Student: What is the target, and where is its binding site?

Tutor: It is an ArnR1-like winged helix-turn-helix protein, or one domain of it, from a Candidatus Bathyarchaeota archaeon. The site is mostly helical, with an adjoining loop and strand. All structures and binding effects here are inferred by computation, not observed.

Student: The target sequence is: MVPKKMKRRSKLEIYLDILEAVSKTGKLTHIGNMANLSWKDAVKHLEFLKNKGFVETVKTGNGREEYKLTQKGYEALETLQKITDALAPKLTY

The starting binder, a nanobody numbered sequentially along its chain, is: QVQLVESGGGLVQPGGSLRLSCAASGFSLRYMSTAWFRQAPGKEREGVSWLKAADDSTTYVDSVKDRFTISRHNANNTVYLQMNMLKPEDTAIYYCAAVYTHEEVREPSEFSYWGQGTQVTVSS

This is the structural model for those sequences.
Amino acid sequence: MVPKKMKRRSKLEIYLDILEAVSKTGKLTHIGNMANLSWKDAVKHLEFLKNKGFVETVKTGNGREEYKLTQKGYEALETLQKITDALAPKLTY
Amino acid sequence: QVQLVESGGGLVQPGGSLRLSCAASGFSLRYMSTAWFRQAPGKEREGVSWLKAADDSTTYVDSVKDRFTISRHNANNTVYLQMNMLKPEDTAIYYCAAVYTHEEVREPSEFSYWGQGTQVTVSS
């Protein structure tokens, strides 16, 4: 029996999910959970977004790093969300 | 460019009601923490009501609790302040403010964007 390929999100879908998660929480484990990513994948994508200037890190009082969106990050989130909403099939109201 | 425009102020008798609107353009309030501040003549600007971006929780200064309600309507990109049972002490210029953060913010210095204000006058 030939194994079926698993369905995967596009990179843009993954980045939208991460940006939205970071808009709500700075904690890595929460971001990973909200974006349905393993810890390792979440760190990889967050580092990419940080290098692009969409995300930054801050240190908390307990010395752990938390993530925040930059101004560019919020603009990217708004743009991606608008495009995704425009293209998604919708249940009508 | 982010722009906030307040409206809905005016003259009202004690016990009356007003609804203030804060319409945003150039961005979505969906991801912003928002607040209403007020400044009465001769007084410092004080916080009135806060709406937190992360979970939509609301907070009020004690003097307006149970009389004022902040709400966000994403469809028209507007934040409202419903003001009921108005008192002369509520007379002030009311300002809308917004900031991109998921953290709790309270002080005027923590907000990045401000409207120009709308006058509310409560007098007989």

It has no reliable pose, so its Y100, in CDR3, has no known partner. True or false: Y100R would boost predicted affinity.

Tutor: False; predicted affinity goes down. The variant has no reliable pose either, so contacts cannot explain why.

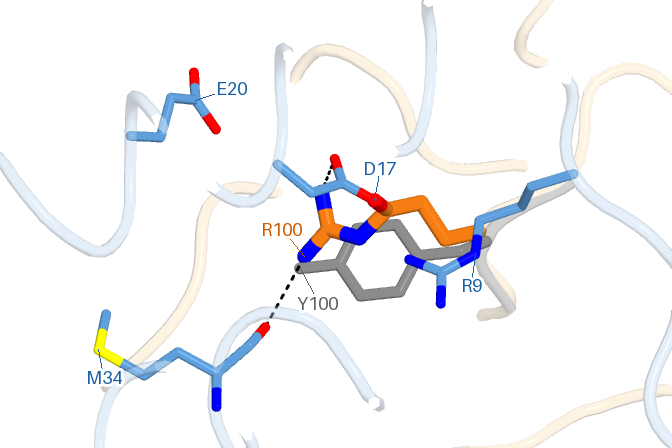
Y100R near target R9, D17, E20 and M34, with the old binder overlaid on the new pose (old side chain gray, new orange, target residues blue). The close-ups each come from a single predicted structure, whose polar contacts are dashed; the text follows the consensus of the predictions, so the two can differ.

Student: Binder S28, R30 and Y31 in CDR1 and E103 in CDR3 also lack known partners. Identify the impact of S28Y, R30G, Y31E and E103D together.

Tutor: Predicted binding strength decreases. No dependable pose emerges to suggest a cause, and the starting design remains the parent, the best so far.

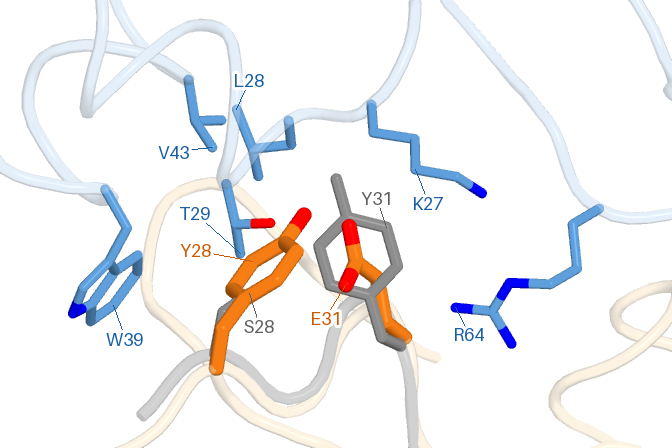
Y31E and S28Y near target K27, L28 and W39, with the old binder overlaid on the new pose.

Student: H102, in CDR3, has no defined contacts. Judge the H102R variant: does binding drop?

Tutor: No, predicted binding climbs sharply, and this becomes the parent. A credible pose appears, with R102 hydrogen bonding to the backbone of target V22 and Y67 and lying against S23, K24 and T25. Arginine's length and hydrogen-bond donors probably let it bridge the helix end and the strand.

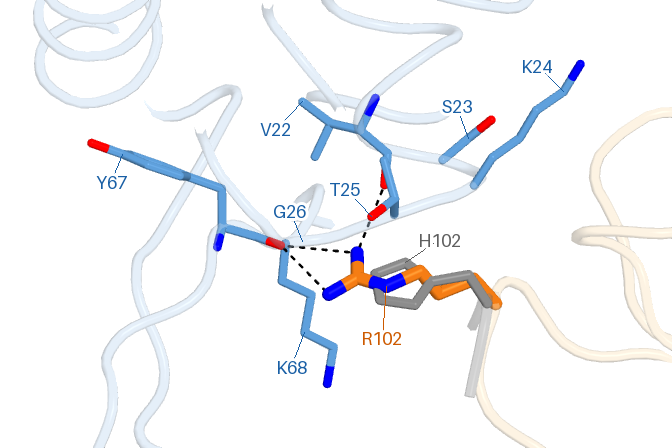
H102R with target V22, S23, K24, T25 and Y67.

Student: Binder Y100 now rests on target Y74 and hydrogen bonds to E78. Does a Y100R variant of this parent hold on more tightly?

Tutor: Seemingly not; its predicted grip loosens greatly, and the pose becomes uncertain. This parent may depend on the ring's contact with Y74.

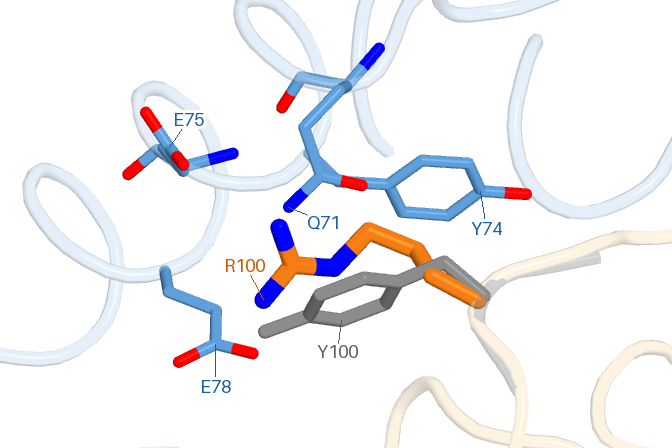
Y100R overlaid on the parent's pose, with target Q71, Y74, E75 and E78.

Student: Suppose Y100R, at that same Y74 and E78 contact, comes with M32A and E103D, where neither old residue steadily touches the target. Is the effect positive, negative, or null?

Tutor: Positive in the predictions, and all three enter the parent. R100 lies along target Q71 and Y74, hydrogen bonds to Q71 and forms salt bridges with E75 and E78. D103 pairs with target K68, while A32 stays out of contact. Charge matching plausibly helps, but since Y100R alone hurt, the gain belongs to the combination.

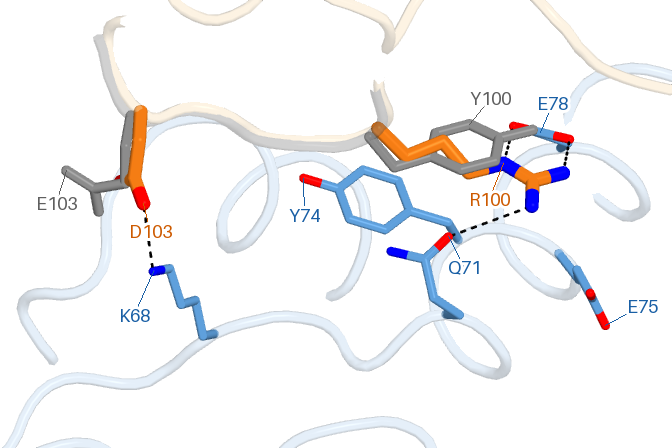
Y100R and E103D with target K68, Q71, Y74, E75 and E78.

Student: R100 makes those contacts, R102 bonds to target V22, Y67 and Y74, and E104 has no steady partner. Describe the change from R100Y, R102H and E104D.

Tutor: Predicted affinity falls steeply. Y100 touches Y74 and E78 but cannot form salt bridges. H102 keeps the Y67 bond but loses those to V22 and Y74, and D104 finds no partner. Binder A54 gains contact with target K24, which apparently cannot make up for the lost arginines.

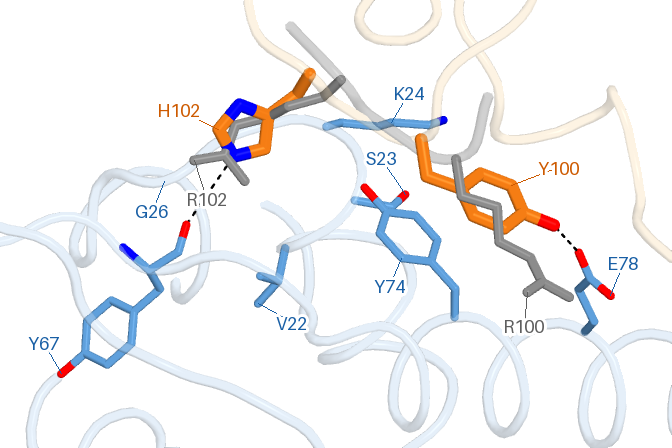
R102H and R100Y with target V22, Y67, Y74 and E78.

Student: Binder R30 pairs with target D85, Y31 nestles among E20, Y74, L77 and Q81, and R100 pairs with E75 and E78. True or false: R30I, Y31F and R100Q would boost affinity.

Tutor: False; predicted affinity goes far down, with no trustworthy pose. Two positive charges disappear from an acidic surface, along with the hydroxyl that likely bonded to Q81. Any of these could matter.

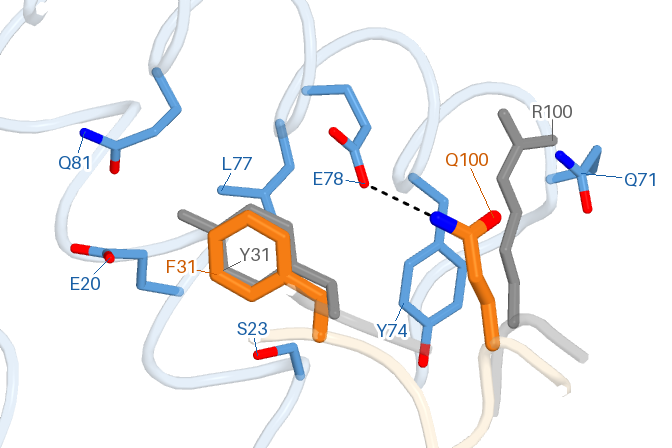
Y31F and R100Q with target E20, Y74, E78 and Q81.

Student: Binder F27 grazes target E78, while K52 and T58 in CDR2 and S112 in CDR3 make no lasting contact. Identify the impact of F27V, K52R, T58L and S112A.

Tutor: Predicted binding strength increases, and all four carry forward. V27 still only grazes E78 and the others remain off the interface, though binder Y31 gains a hydrogen bond to target E20. The loops may settle differently, but the contacts do not reveal which mutation helps.

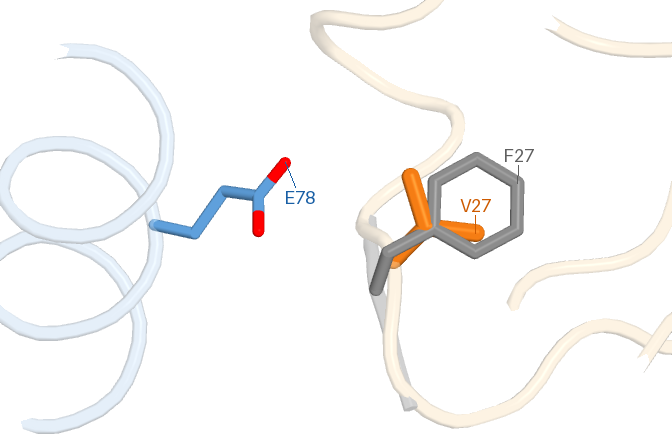
F27V with target E78.

Student: In this parent, R100 pairs with target E78, R102 with E66 and D103 with K68; F111 has no steady contact. Judge R100Y, R102H, D103R and F111Y: does binding drop?

Tutor: Yes, predicted binding drops heavily. Those salt bridges vanish. Y100 merely leans on Q71 and Y74, H102 on K24 and T25, and neither R103 nor Y111 engages. Binder S28 and Y31 also lose their bonds to target E78 and E20, suggesting that CDR3 changes can disturb CDR1.

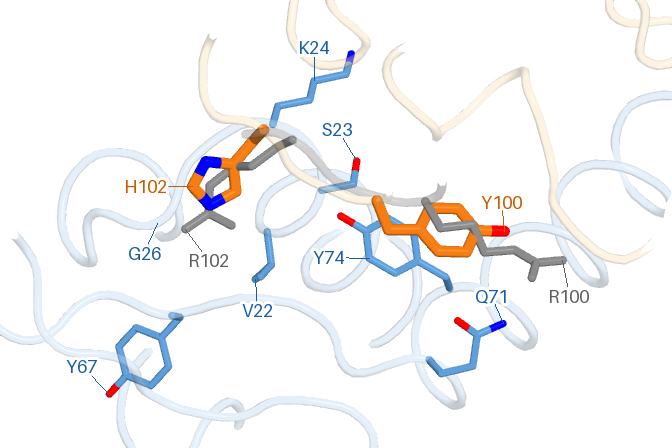
R102H and R100Y with target V22, K24, Y67, Q71 and Y74.

Student: Binder S28 bonds through its backbone to target E78, T101 brushes Y74, and R102 links V22 and Y67. Does the S28D, T101E, R102F variant hold on more tightly?

Tutor: Seemingly not; its modelled grip is far looser, and no clear pose remains. Phenylalanine cannot donate arginine's side-chain hydrogen bonds, and the acidic target may repel the added carboxylates.

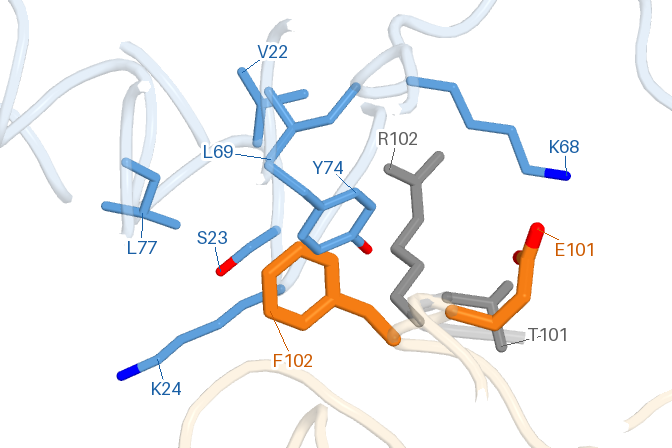
R102F and T101E overlaid on the parent's pose, with target V22, S23, K68 and Y74.

Student: V27 skims target E78, T34 has no steady contact, R102 holds V22 and Y67, and D103 pairs with K68. Is the effect of V27F, T34V, R102H and D103R positive, negative, or null?

Tutor: Strongly negative, as predicted by a model with no dependable pose. Likely contributors are histidine's shorter reach and a positive charge placed beside K68, though neither is isolated here.

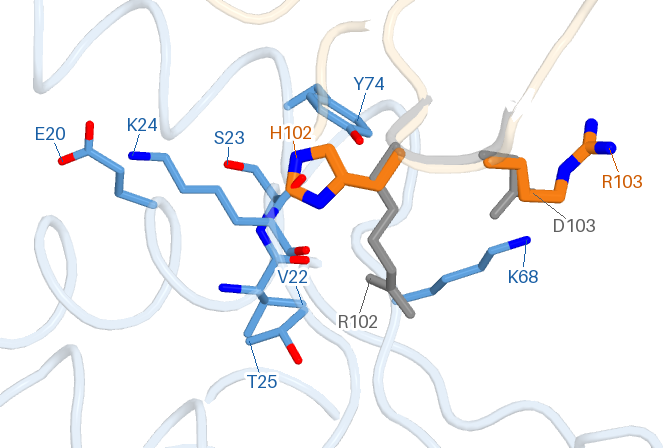
R102H and D103R overlaid on the parent's pose, with target V22, K24 and K68.

Student: R100 lies along target Q71 and Y74 and pairs with E78. Describe the change from R100Y alone.

Tutor: Predicted affinity falls, though less drastically. Y100 keeps the backbone bond to Q71 and the contact with Y74, but a hydrogen bond replaces the E78 salt bridge, and binder S28 loses its bond to E78. The charge seems useful here. Since tyrosine did better in earlier parents, the preference appears to depend on the surrounding binder residues.

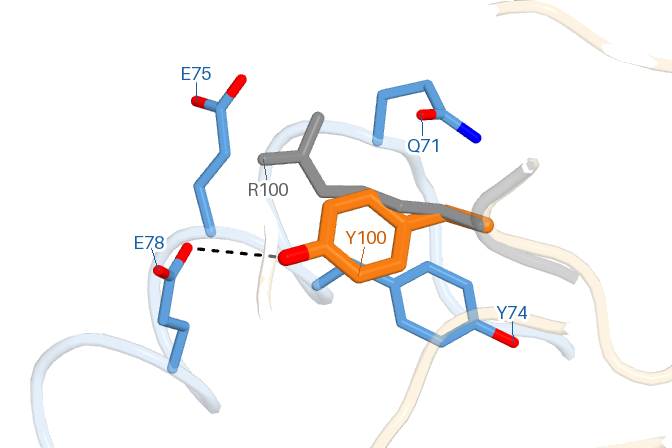
R100Y with target Q71, Y74, E75 and E78.

Student: V27 is marginally near target E78, L58 has no steady contact, and R100 and R102 pair with E78 and E66. True or false: V27F, L58I, R100Y and R102H would boost affinity.

Tutor: False; predicted affinity goes down a long way. F27 and I58 sit off the interface. Y100 still meets Y74 and E78, and H102 bonds to Y67, but the salt bridges, the V22 bond and Y31's bond to E20 are gone. The loss exceeds that of R100Y alone, plausibly through R102H.

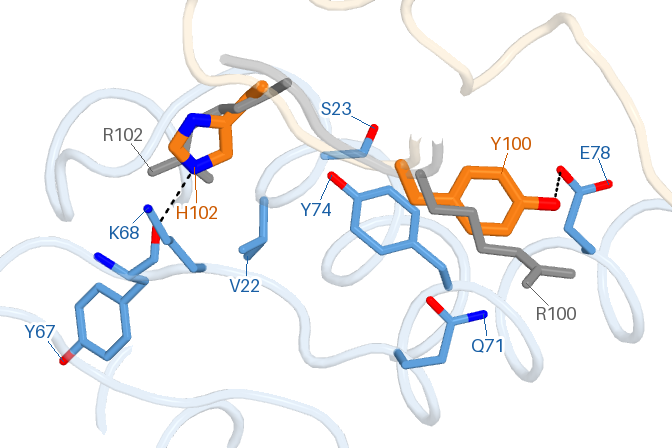
R102H and R100Y with target V22, Y67, Y74 and E78.

Student: S28 touches target E78, R30 pairs with E20 and D85, and R100 contacts Q71, Y74 and E78. Identify the impact of S28G, R30Y and R100K.

Tutor: Predicted binding strength decreases greatly, and the pose shifts. G28 keeps the backbone bond to E78, and K100 retains Y74 and the E78 salt bridge but lets go of Q71. Y30 only skims E20 and K24, and binder Y31 leaves Y74. Losing R30's salt bridges may unseat CDR1, so lysine cannot be blamed alone.

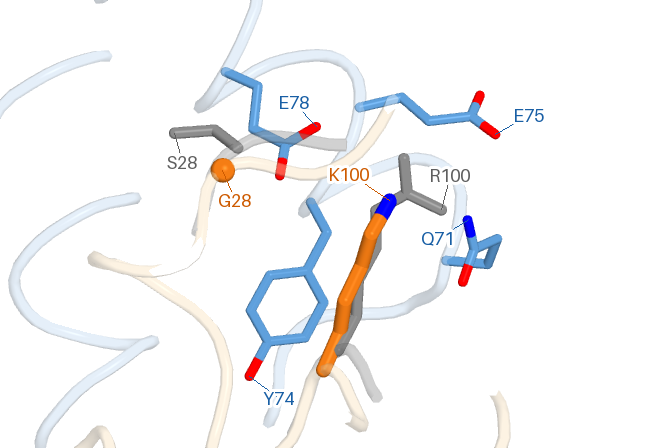
R100K and S28G with target Q71, Y74, E75 and E78.

Student: T101 only brushes target Y74. Judge the T101W variant: does binding drop?

Tutor: Yes, predicted binding drops sharply, leaving no convincing pose. Tryptophan may be too bulky between the two interface arginines, or may reshape their loop. Slight contact does not guarantee spare room.

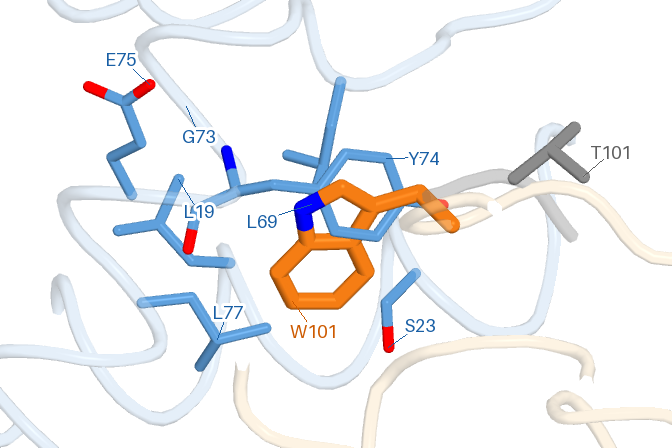
T101W overlaid on the parent's pose, with target L19, S23, Y74 and L77.

Student: Binder A54 grazes target S23 and K24, while R100 and D103 pair with E78 and K68. Does the A54W, R100N, D103F variant hold on more tightly?

Tutor: Seemingly not; its predicted grip weakens greatly, and its placement is uncertain. Neutral residues cannot keep those salt bridges, and tryptophan might crowd the helix end.

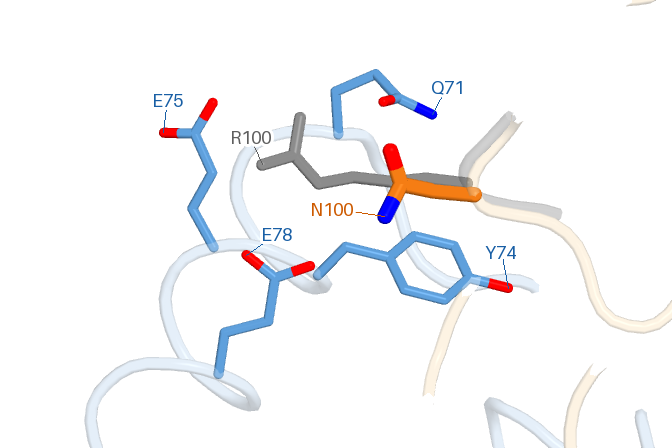
R100N overlaid on the parent's pose, with target Q71, Y74, E75 and E78.

Student: S28 meets target E78, Y31 bonds to E20 and Q81 while resting on Y74 and L77, and T101 brushes Y74. Is the effect of S28A, Y31H and T101D positive, negative, or null?

Tutor: Strongly negative in the prediction, without a reliable pose. Histidine may not span tyrosine's contacts, and aspartate adds negative charge near an acidic helix. Their shares cannot be separated.

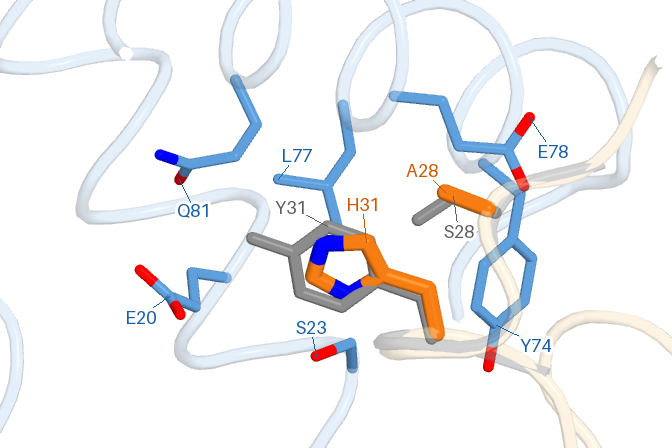
Y31H and S28A overlaid on the parent's pose, with target E20, Y74, E78 and Q81.

Student: V27 and S28 sit by target E78, and Y31 bonds to E20 and Q81. Describe the change from V27K, S28R and Y31V.

Tutor: Predicted affinity falls steeply, despite new contacts. K27 and R100 pair with target E75, while R28 pairs with D85 and bonds to Q81. V31 touches Y74, L77 and E78 but loses tyrosine's hydrogen bonds. Exposed salt bridges may be poor compensation for a well-seated ring, although the other mutations could also do harm.

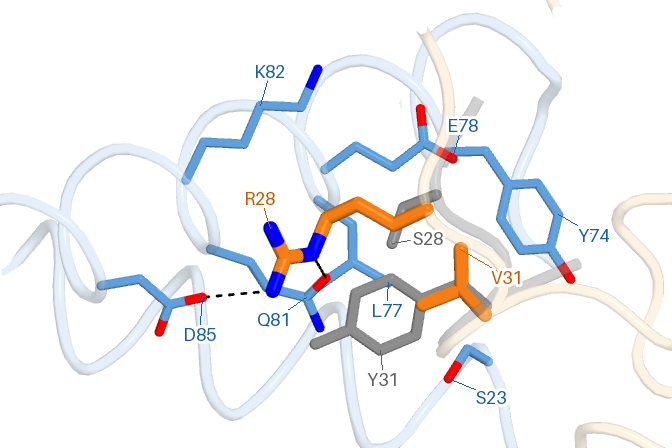
Y31V and S28R with target Y74, L77, E78, Q81 and D85.

Student: The parent's V27 makes only glancing contact with target E78. True or false: V27K alone would boost affinity.

Tutor: False; predicted affinity goes far down, and the pose is no longer dependable. The contacts do not explain this, but it shows that the preceding loss need not come from Y31V alone.

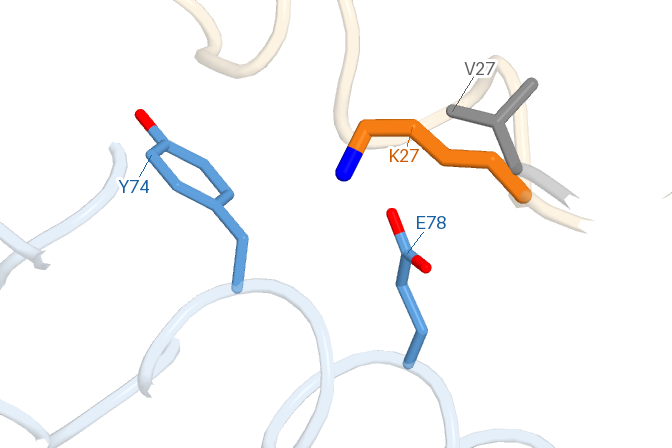
V27K overlaid on the parent's pose, with target Y74 and E78.

Student: Which design is best overall?

Tutor: The one carrying F27V, M32A, K52R, T58L, Y100R, H102R, E103D and S112A. It has a confident modelled interface and is predicted to bind far better than the start.

Its sequence is: QVQLVESGGGLVQPGGSLRLSCAASGVSLRYASTAWFRQAPGKEREGVSWLRAADDSLTYVDSVKDRFTISRHNANNTVYLQMNMLKPEDTAIYYCAAVRTRDEVREPSEFAYWGQGTQVTVSS

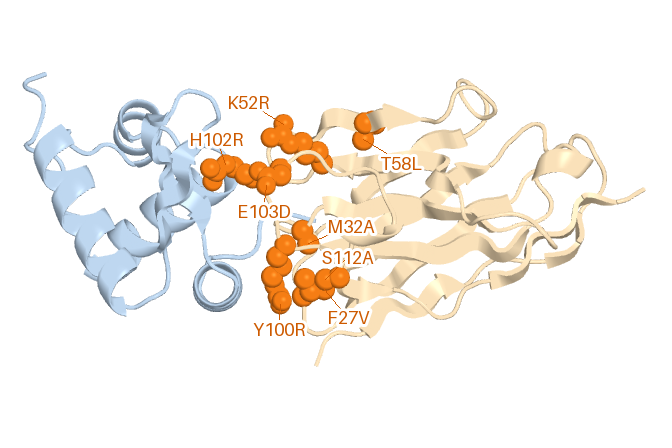
The final complex, with the target pale blue, the binder pale orange and side chains that differ from the start as orange spheres.

Student: What does this target want from a binder?

Tutor: Most clearly, the predictions favor arginine at binder position 102, long enough to bond to the backbone of target V22 and Y67 and pair with E66. They favor aspartate at 103, facing K68, and arginine at 100, against Y74 and E78, though that arginine helps only in the right sequence context.

In CDR1, the favored design has S28 bonding through its backbone to target E78, a positive R30 between E20 and D85, and Y31 resting on Y74 and L77 while bonding to E20 and Q81. Support for these comes only from combined mutations.

The predictions disfavor histidine at 102, tryptophan at 101 and lysine at 27. Variants with acids at 101 or without aspartate at 103 also lose ground against the final design. Positive charge seems to pay only where it is well placed, even on this acidic surface.